The target is a lytic transglycosylase domain-containing protein from Aeromonas.

Target sequence: MKSVVALSVLLALSTSPITQGRDNSQAVQNSLVIDRCVELASVKFRIHSDLLRAILLTEGGGAGARNKNTSNGTYDYGHGQINDVNVPELESHGVTKDALRHDPCTNIGSAAWLLSKHLIRAGQWGVENPNPEKFWKAVGNYHSKTKKYNDIYQRKVWENLQIIQMARMTTQ

Starting nanobody, numbered sequentially along the chain: QVQLQESGGGLVQAGGSLRLSCVASGRTISNLIMVWFRQAPGKERKFVAAIYGEGTSYAESVKGRFTISRDNAKNTVHLQMNSLKPEDTAVYYCHSARGPDFGDYWGKGTQVTVSS

Predicted complex (target, then binder):
């Protein structure tokens, strides 16, 4: 499952009639920013970029997001829905809560960093042929160490990964 | 800002052992992901081993032969390399993969040459 790195920085802009394309320009620009942040984090932490995208899609966050976890009153921040429990450790690395909430690259990089910790603890970081059970349990630990919720999360991420990879193949 | 300096490389016969060290300065390594990479001539840089807290991860080609460890008192990461093979010949790099805003830190590398 090795990543194919694709970087697309520029889009050709049309000066044609205003009714088509204009409404999509901000969404396209936002999508390009997120894609760039994912590729940078993927390279830095050696996480397959589509796996990282699948996690972000599963979390359903976005810039500025601050969502309350009703089970314990903590908050999840930004694209990767990074929980308050992780904030002290991230702050020791100079990552502020405000940046986690509002800066896409800081949030996505922090998500990849947190996933890397779980993969290292499982012995599955950087390996060419990871053990599927250990690898996916580590992915599920991004969400929960509780077996029930870990298993549900693994399945959701796997399903979103298939969607992302299928969409990439159909645009070739 | 973190500075990394590797040492312990050299020439060794196949079947021999070497112990690499990576001394960090500027920050403590206890909360960092620390990684060894290696690069053979004309090849891309390849993962060898990583450590975070008590967790470790190894490339399959070195598992069982190499051991990564950390000495927090000396702010040093070690790579114990046993049962060395000619294909282990490379420049070995120490790397710190911190959070997204702190950049990548690389040592200058130490040469390991395994002769048959």
């Amino acid at each position: 499952m090795k990543s194919v790195v694709a970087l697309s920085v520029l889009l050709a802009l049309s000066t044609s009639p205003i009714t088509q394309g204009r409404d999509n320009s901000q969404a396209v620009q936002n999508s390009l920013v997120i894609d760039r942040c994912v590729e940078l984090a993927s390279v830095k932490f050696r996480i397959h970029s589509d796996l990282l995208r699948a996690i972000l899609l599963t979390e359903g966050g976005g810039a500025g997001a601050r969502n309350k976890n009703t089970s314990n009153g903590t908050y999840d921040y930004g694209h990767g829905q990074i929980n308050d429990v992780n904030v002290p450790e991230l702050e020791s690395h100079g990552v502020t809560k405000d940046a986690l909430r509002h800066d896409p690259c800081t949030n996505i990089g922090s998500a990849a960093w947190l996933l890397s910790k779980h993969l290292i603890r499982a012995g599955q970081w950087g390996v060419e042929n990871p053990n599927p059970e250990k690898f996916w349990k580590a992915v599920g630990n991004y969400h929960s160490k509780t077996k029930k919720y870990n298993d549900i999360y693994q399945r959701k991420v796997w399903e979103n990964l298939q969607i992302i990879q299928m969409a990439r193949m159909t645009t070739q | 800002q973190v500075q990394l300096q590797e040492s312990g490389g050299g020439l060794v016969q196949a079947g021999g052992s070497l112990r690499l060290s990576c001394v960090a300065s500027g920050r403590t390594i206890s909360n960092l992901i620390m990684v060894w990479f290696r690069q053979a001539p004309g090849k891309e840089r390849k993962f060898v081993a990583a450590i975070y807290g008590e967790g470790t991860s190894y490339a399959e080609s070195v598992k069982g032969r190499f051991t990564i460890s950390r000495d927090n008192a000396k702010n040093t990461v070690h790579l114990q390399m046993n049962s060395l093979k000619p294909e282990d010949t490379a420049v070995y790099y120490c790397h710190s993969a911190r959070g997204p805003d702190f950049g990548d830190y690389w040592g200058k590398g130490t040469q390991v040459t395994v002769s048959s």

All structures and shifts in binding described here are computed predictions, not measurements.

Trial 1 makes the change G55D in the binder's CDR2. Carrying it, the binder is predicted to interact more strongly with the target than the starting design does. Gly55 only grazes the target's Ile120 and Arg121, whereas Asp55 rests against both and forms a salt bridge with Arg121. This charge pairing probably explains the gain. Elsewhere in the binder, Asn31 gains a hydrogen bond to target Ser92, and Tyr52 loses contact with Arg121. This variant becomes the parent, the best design so far, on which the next change is made.

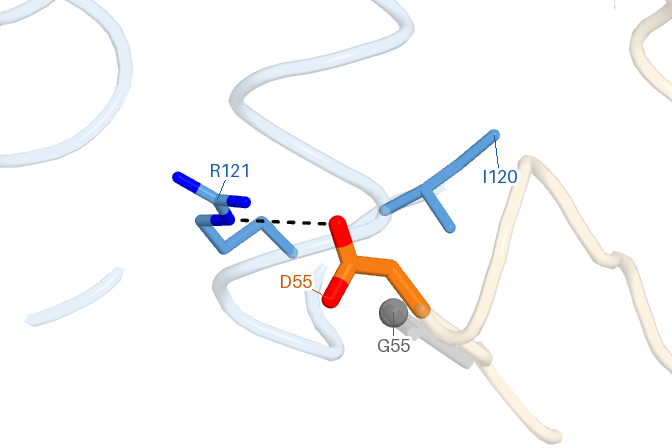
G55D beside target Ile120 and Arg121, with the old side chain in gray, the new one in orange and target residues in blue. Each close-up shows one of several predicted models, with close polar atoms joined by dashes; a bond that most other predictions lack is treated as absent in the text.

Trial 2 introduces Y52L, also in CDR2, and it is a large setback for predicted binding. Leucine still lies against the target's Lys117 and Ile120 but cannot make tyrosine's hydrogen bond to Glu89. The binder's Asn31 also loses its hydrogen bonds to target Ser92 and His93. Nonpolar contact alone seems insufficient here, and Tyr52 stays.

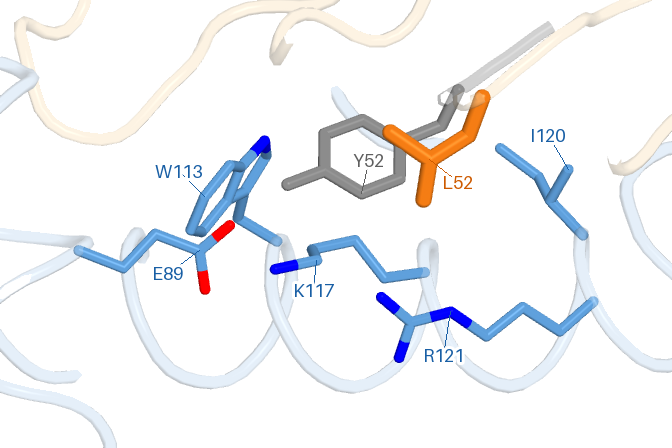
Y52L among target Glu89, Trp113, Lys117, Ile120 and Arg121.

Trial 3 moves to CDR3 with D101G. In this variant, modelled binding is stronger than in the parent. Asp101 hydrogen-bonds through its backbone to target Lys44, which glycine hardly reaches, so the local contacts do not explain the gain. The binder's Arg27 does acquire a hydrogen bond to target His93, perhaps because a more flexible loop lets the binder settle differently. D101G is carried forward.

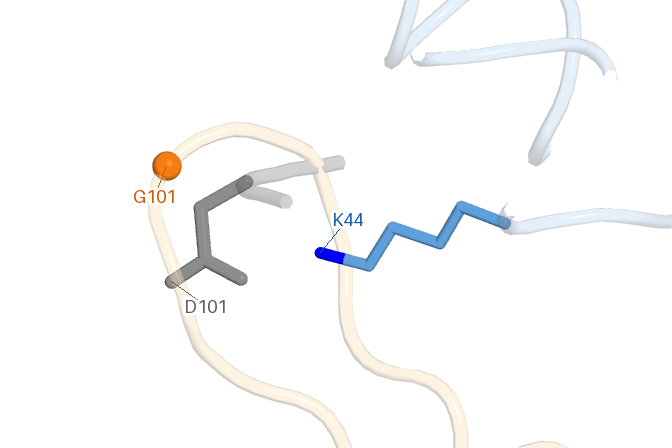
D101G near target Lys44.

Trial 4 is G99A in CDR3, which, from what the model says, likely enhances binding. Gly99 offers a backbone hydrogen bond to target Lys44. Alanine instead nestles against the target's His93 and Trp113, while the backbone of binder Arg98 takes over the bond to Lys44. Tucking a methyl group against these rings plausibly outweighs the lost contact between binder Pro100 and target Val95. Ala99 joins the parent.

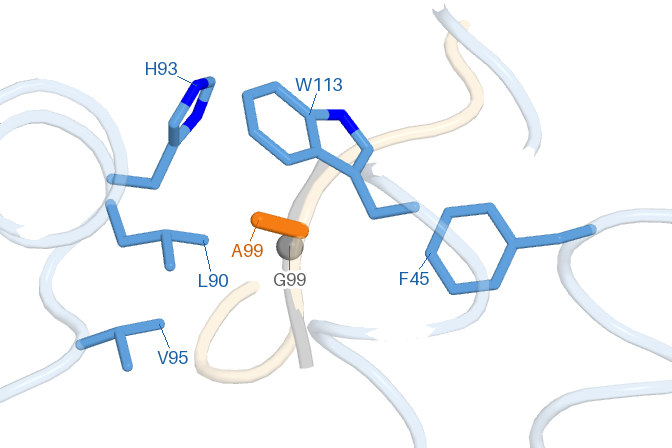
G99A among target Phe45, Leu90, His93, Val95 and Trp113.

Trial 5 repeats Y52L. Benchmarked against the updated parent, the variant ranks far lower for predicted binding. Again the hydrogen bond to target Glu89 disappears, along with those from binder Asn31 to target Ser92 and His93, and now binder Ala50 also parts from target Ile120. The CDR3 changes have not made the tyrosine dispensable, and it is retained.

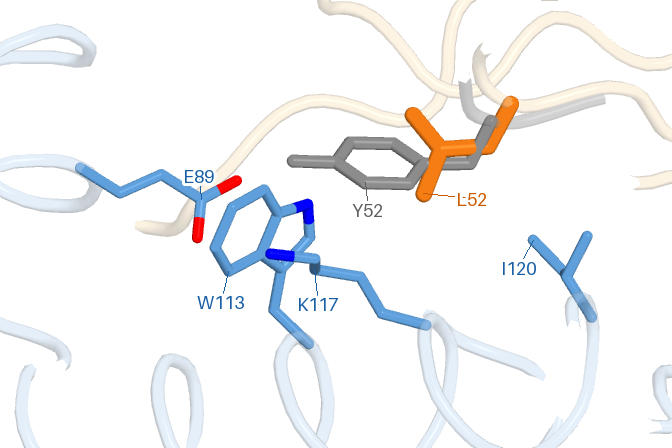
Y52L with target Glu89, Trp113, Lys117 and Ile120.

Trial 6 places R27Y in CDR1, giving a computed interaction that roughly matches the parent's. In this parent Arg27 only brushes the target's Ser92 and His93, which suggests that its earlier hydrogen bond is marginal. Tyrosine finds no lasting contact, so little is lost or gained, and the parent is unchanged.

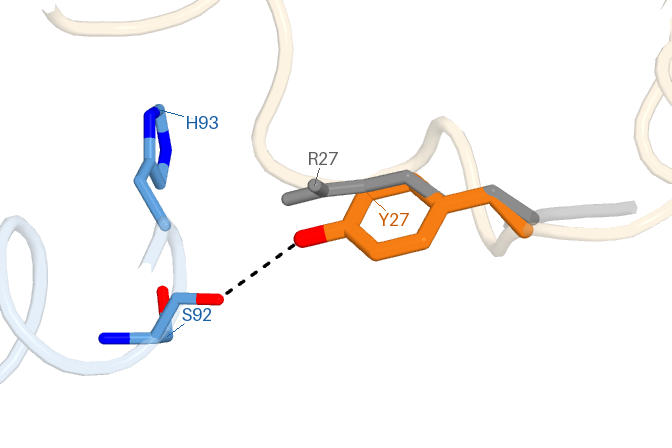
R27Y near target Ser92 and His93.

Trial 7 introduces P100L into CDR3, an essentially neutral change for predicted binding. Proline sits against the target's Thr106, Gly109 and Ser110, while leucine meets His93, Gly94 and Val95. The binder's Phe102 gives up target His93 and Gly94 and its backbone hydrogen bond to Lys44, touching Leu40 instead. The exchanges appear to cancel, and Pro100 stays.

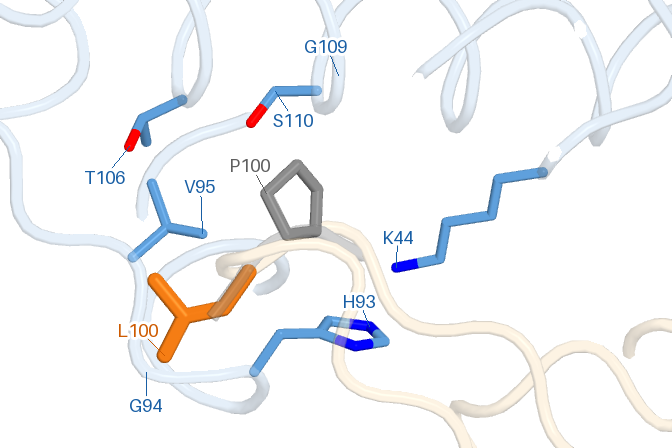
P100L with target Lys44, His93, Gly94, Val95, Thr106, Gly109 and Ser110.

Trial 8 is Y52E, and in this variant the hold on the target is expected to be weaker than in the parent. Glutamate keeps the contacts with target Lys117 and Ile120, but the hydrogen bond to Glu89 gives way to a close approach of negative charges, which probably repel. Binder Pro100 also loses touch with target Thr106. The change is dropped.

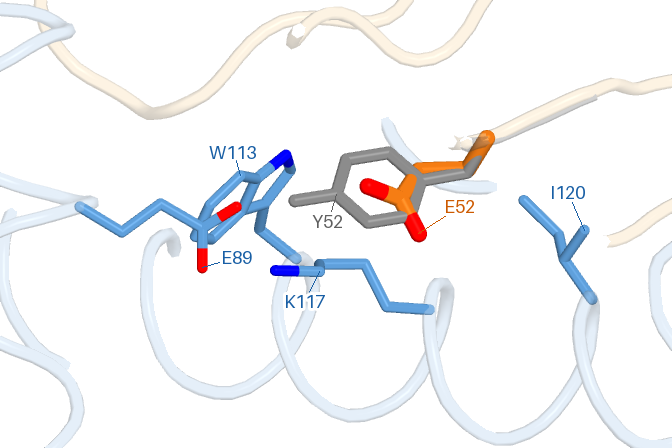
Y52E with target Glu89, Trp113, Lys117 and Ile120.

Trial 9 makes F102N in CDR3, which according to the model likely has little effect on binding. Phe102 leans on the target's His93 and Gly94 and hydrogen-bonds through its backbone to Lys44, whereas asparagine holds no stable contact. The contacts do not explain this tolerance, a reminder that a visible interaction need not contribute much. The parent keeps Phe102.

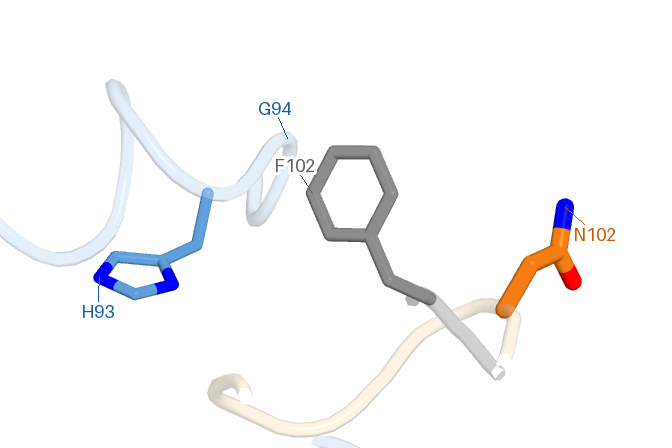
F102N beside target His93 and Gly94.

Trial 10 tests R27W, and the variant ranks about level with the parent for computed binding. Arginine's glancing contact with target Ser92 and His93 goes, and tryptophan, like tyrosine, engages nothing consistently. An aromatic ring apparently finds no partner at this edge of the interface, and Arg27 remains.

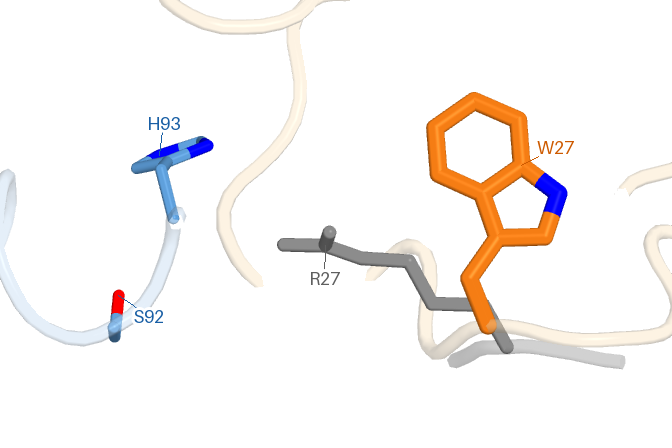
R27W near target Ser92 and His93.

In trial 11 the binder carries D55E, and its predicted interaction with the target is far weaker than the parent's. Glutamate still touches target Ile120 and Arg121, but the salt bridge to Arg121 is gone. Since the charge is the same, the likely cause is geometry: an extra methylene carries the carboxylate out of position. Asp55 is kept.

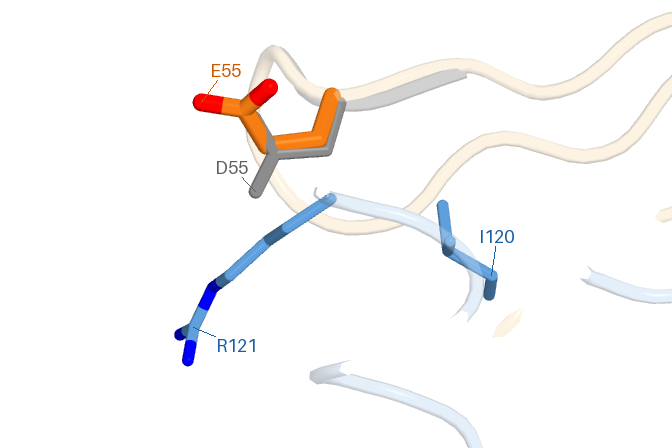
D55E beside target Ile120 and Arg121.

Trial 12 brings S57T into CDR2, a major setback for modelled binding. Serine hydrogen-bonds to the backbone of Gly123 and Trp125 in a target loop. Threonine still lies along that loop, touching Gly123, Gln124 and Trp125, but bonds to the backbone of target Ile120 instead. Its added methyl group may keep the hydroxyl from sitting where serine's does. The parent retains Ser57.

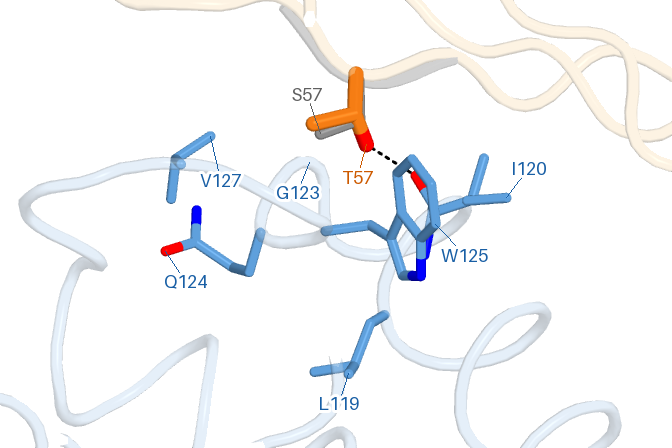
S57T with target Leu119, Ile120, Gly123, Gln124, Trp125 and Val127.

Trial 13 is N31Q in CDR1, and in this variant computed binding is weaker than in the parent. Like asparagine, glutamine hydrogen-bonds to target Ser92 and, through its backbone, to His93. Binder Arg98 even gains a hydrogen bond to the backbone of that histidine. The contacts therefore leave the decline unexplained, though ordering a longer side chain may carry a cost. Asn31 stays.

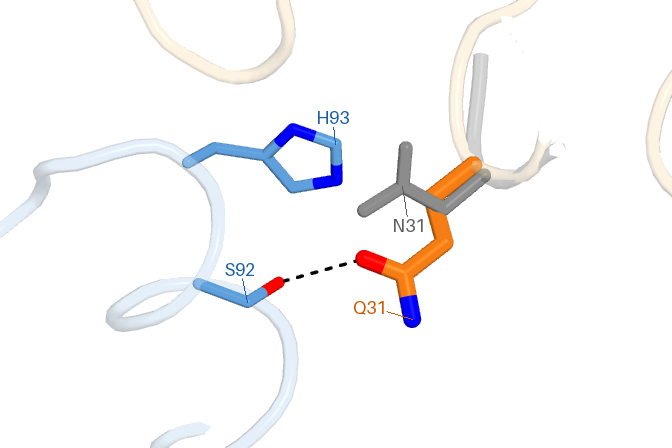
N31Q beside target Ser92 and His93.

Trial 14 makes G103T in CDR3, and the model suggests that it likely leaves binding about where it is. Neither residue makes persistent contact with the target. Binder Phe102 slips off target His93, apparently at little cost, in keeping with trial 9. The change is not adopted.

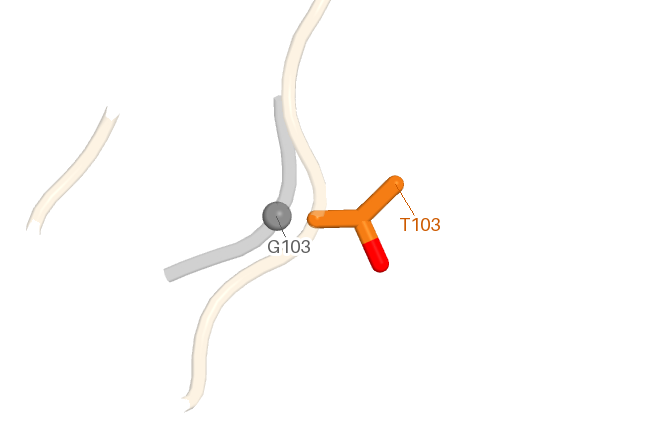
G103T, with no target residue close enough to be drawn.

Trial 15 tests A99I in CDR3. Set against the parent, the variant ranks higher for predicted binding. Isoleucine keeps alanine's contacts with target His93 and Trp113 and extends to Val95 and Ser110, probably filling a largely nonpolar hollow more completely. Its neighbours adjust: binder Pro100 trades target Thr106, Gly109 and Ser110 for Val95, while target Lys44 gains contact with binder Ala97 and a hydrogen bond to the backbone of binder Gly103. The change is kept.

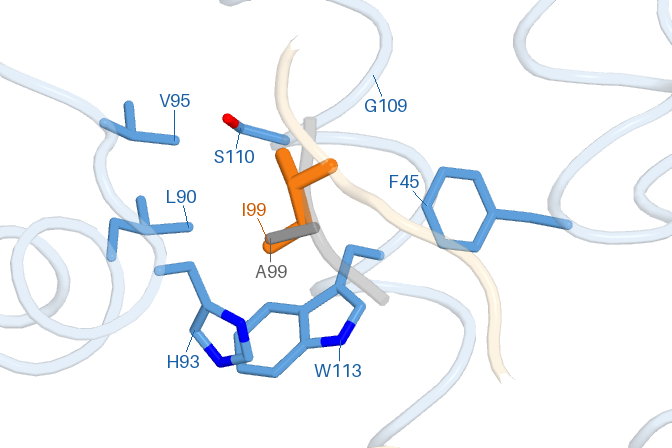
A99I among target Phe45, Leu90, His93, Val95, Gly109, Ser110 and Trp113.

This variant is the best design overall, carrying G55D/G99I/D101G relative to the start. It is predicted to bind far better than the starting nanobody, and its interface is modelled with confidence.

Final sequence: QVQLQESGGGLVQAGGSLRLSCVASGRTISNLIMVWFRQAPGKERKFVAAIYGEDTSYAESVKGRFTISRDNAKNTVHLQMNSLKPEDTAVYYCHSARIPGFGDYWGKGTQVTVSS

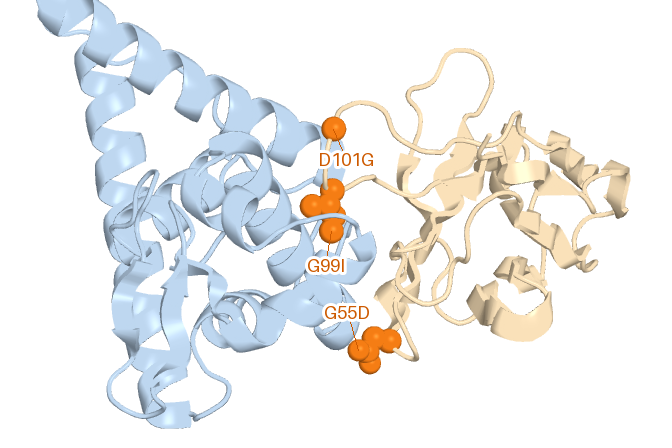
The whole final complex, with the target in pale blue, the binder in pale orange and the side chains that differ from the start as orange spheres.

Against this target, the predictions favor a binder with precisely placed polar groups. In CDR2 these are Tyr52, bonding to target Glu89 while lying along Lys117 and Ile120; Asp55, pairing with target Arg121; and Ser57, bonding to the target backbone from Gly123 to Trp125. In CDR1, asparagine is preferred to glutamine at position 31, facing target Ser92 and His93. Binder Ile33, Val35, Phe47 and Ala50 together cover the target's nonpolar Trp113, Ile120 and Trp125, although no trial tests them.

In CDR3, the predictions favor a branched hydrophobic side chain at position 99, against target His93, Val95 and Trp113, and glycine over aspartate at 101. Binder positions 27, 100, 102 and 103 tolerate the substitutions tried but gain nothing from them. The changes to avoid, by these predictions, are leucine or a negative charge at 52 and even slightly larger look-alikes at 31, 55 and 57, where the size of a side chain appears to matter as well as its chemistry.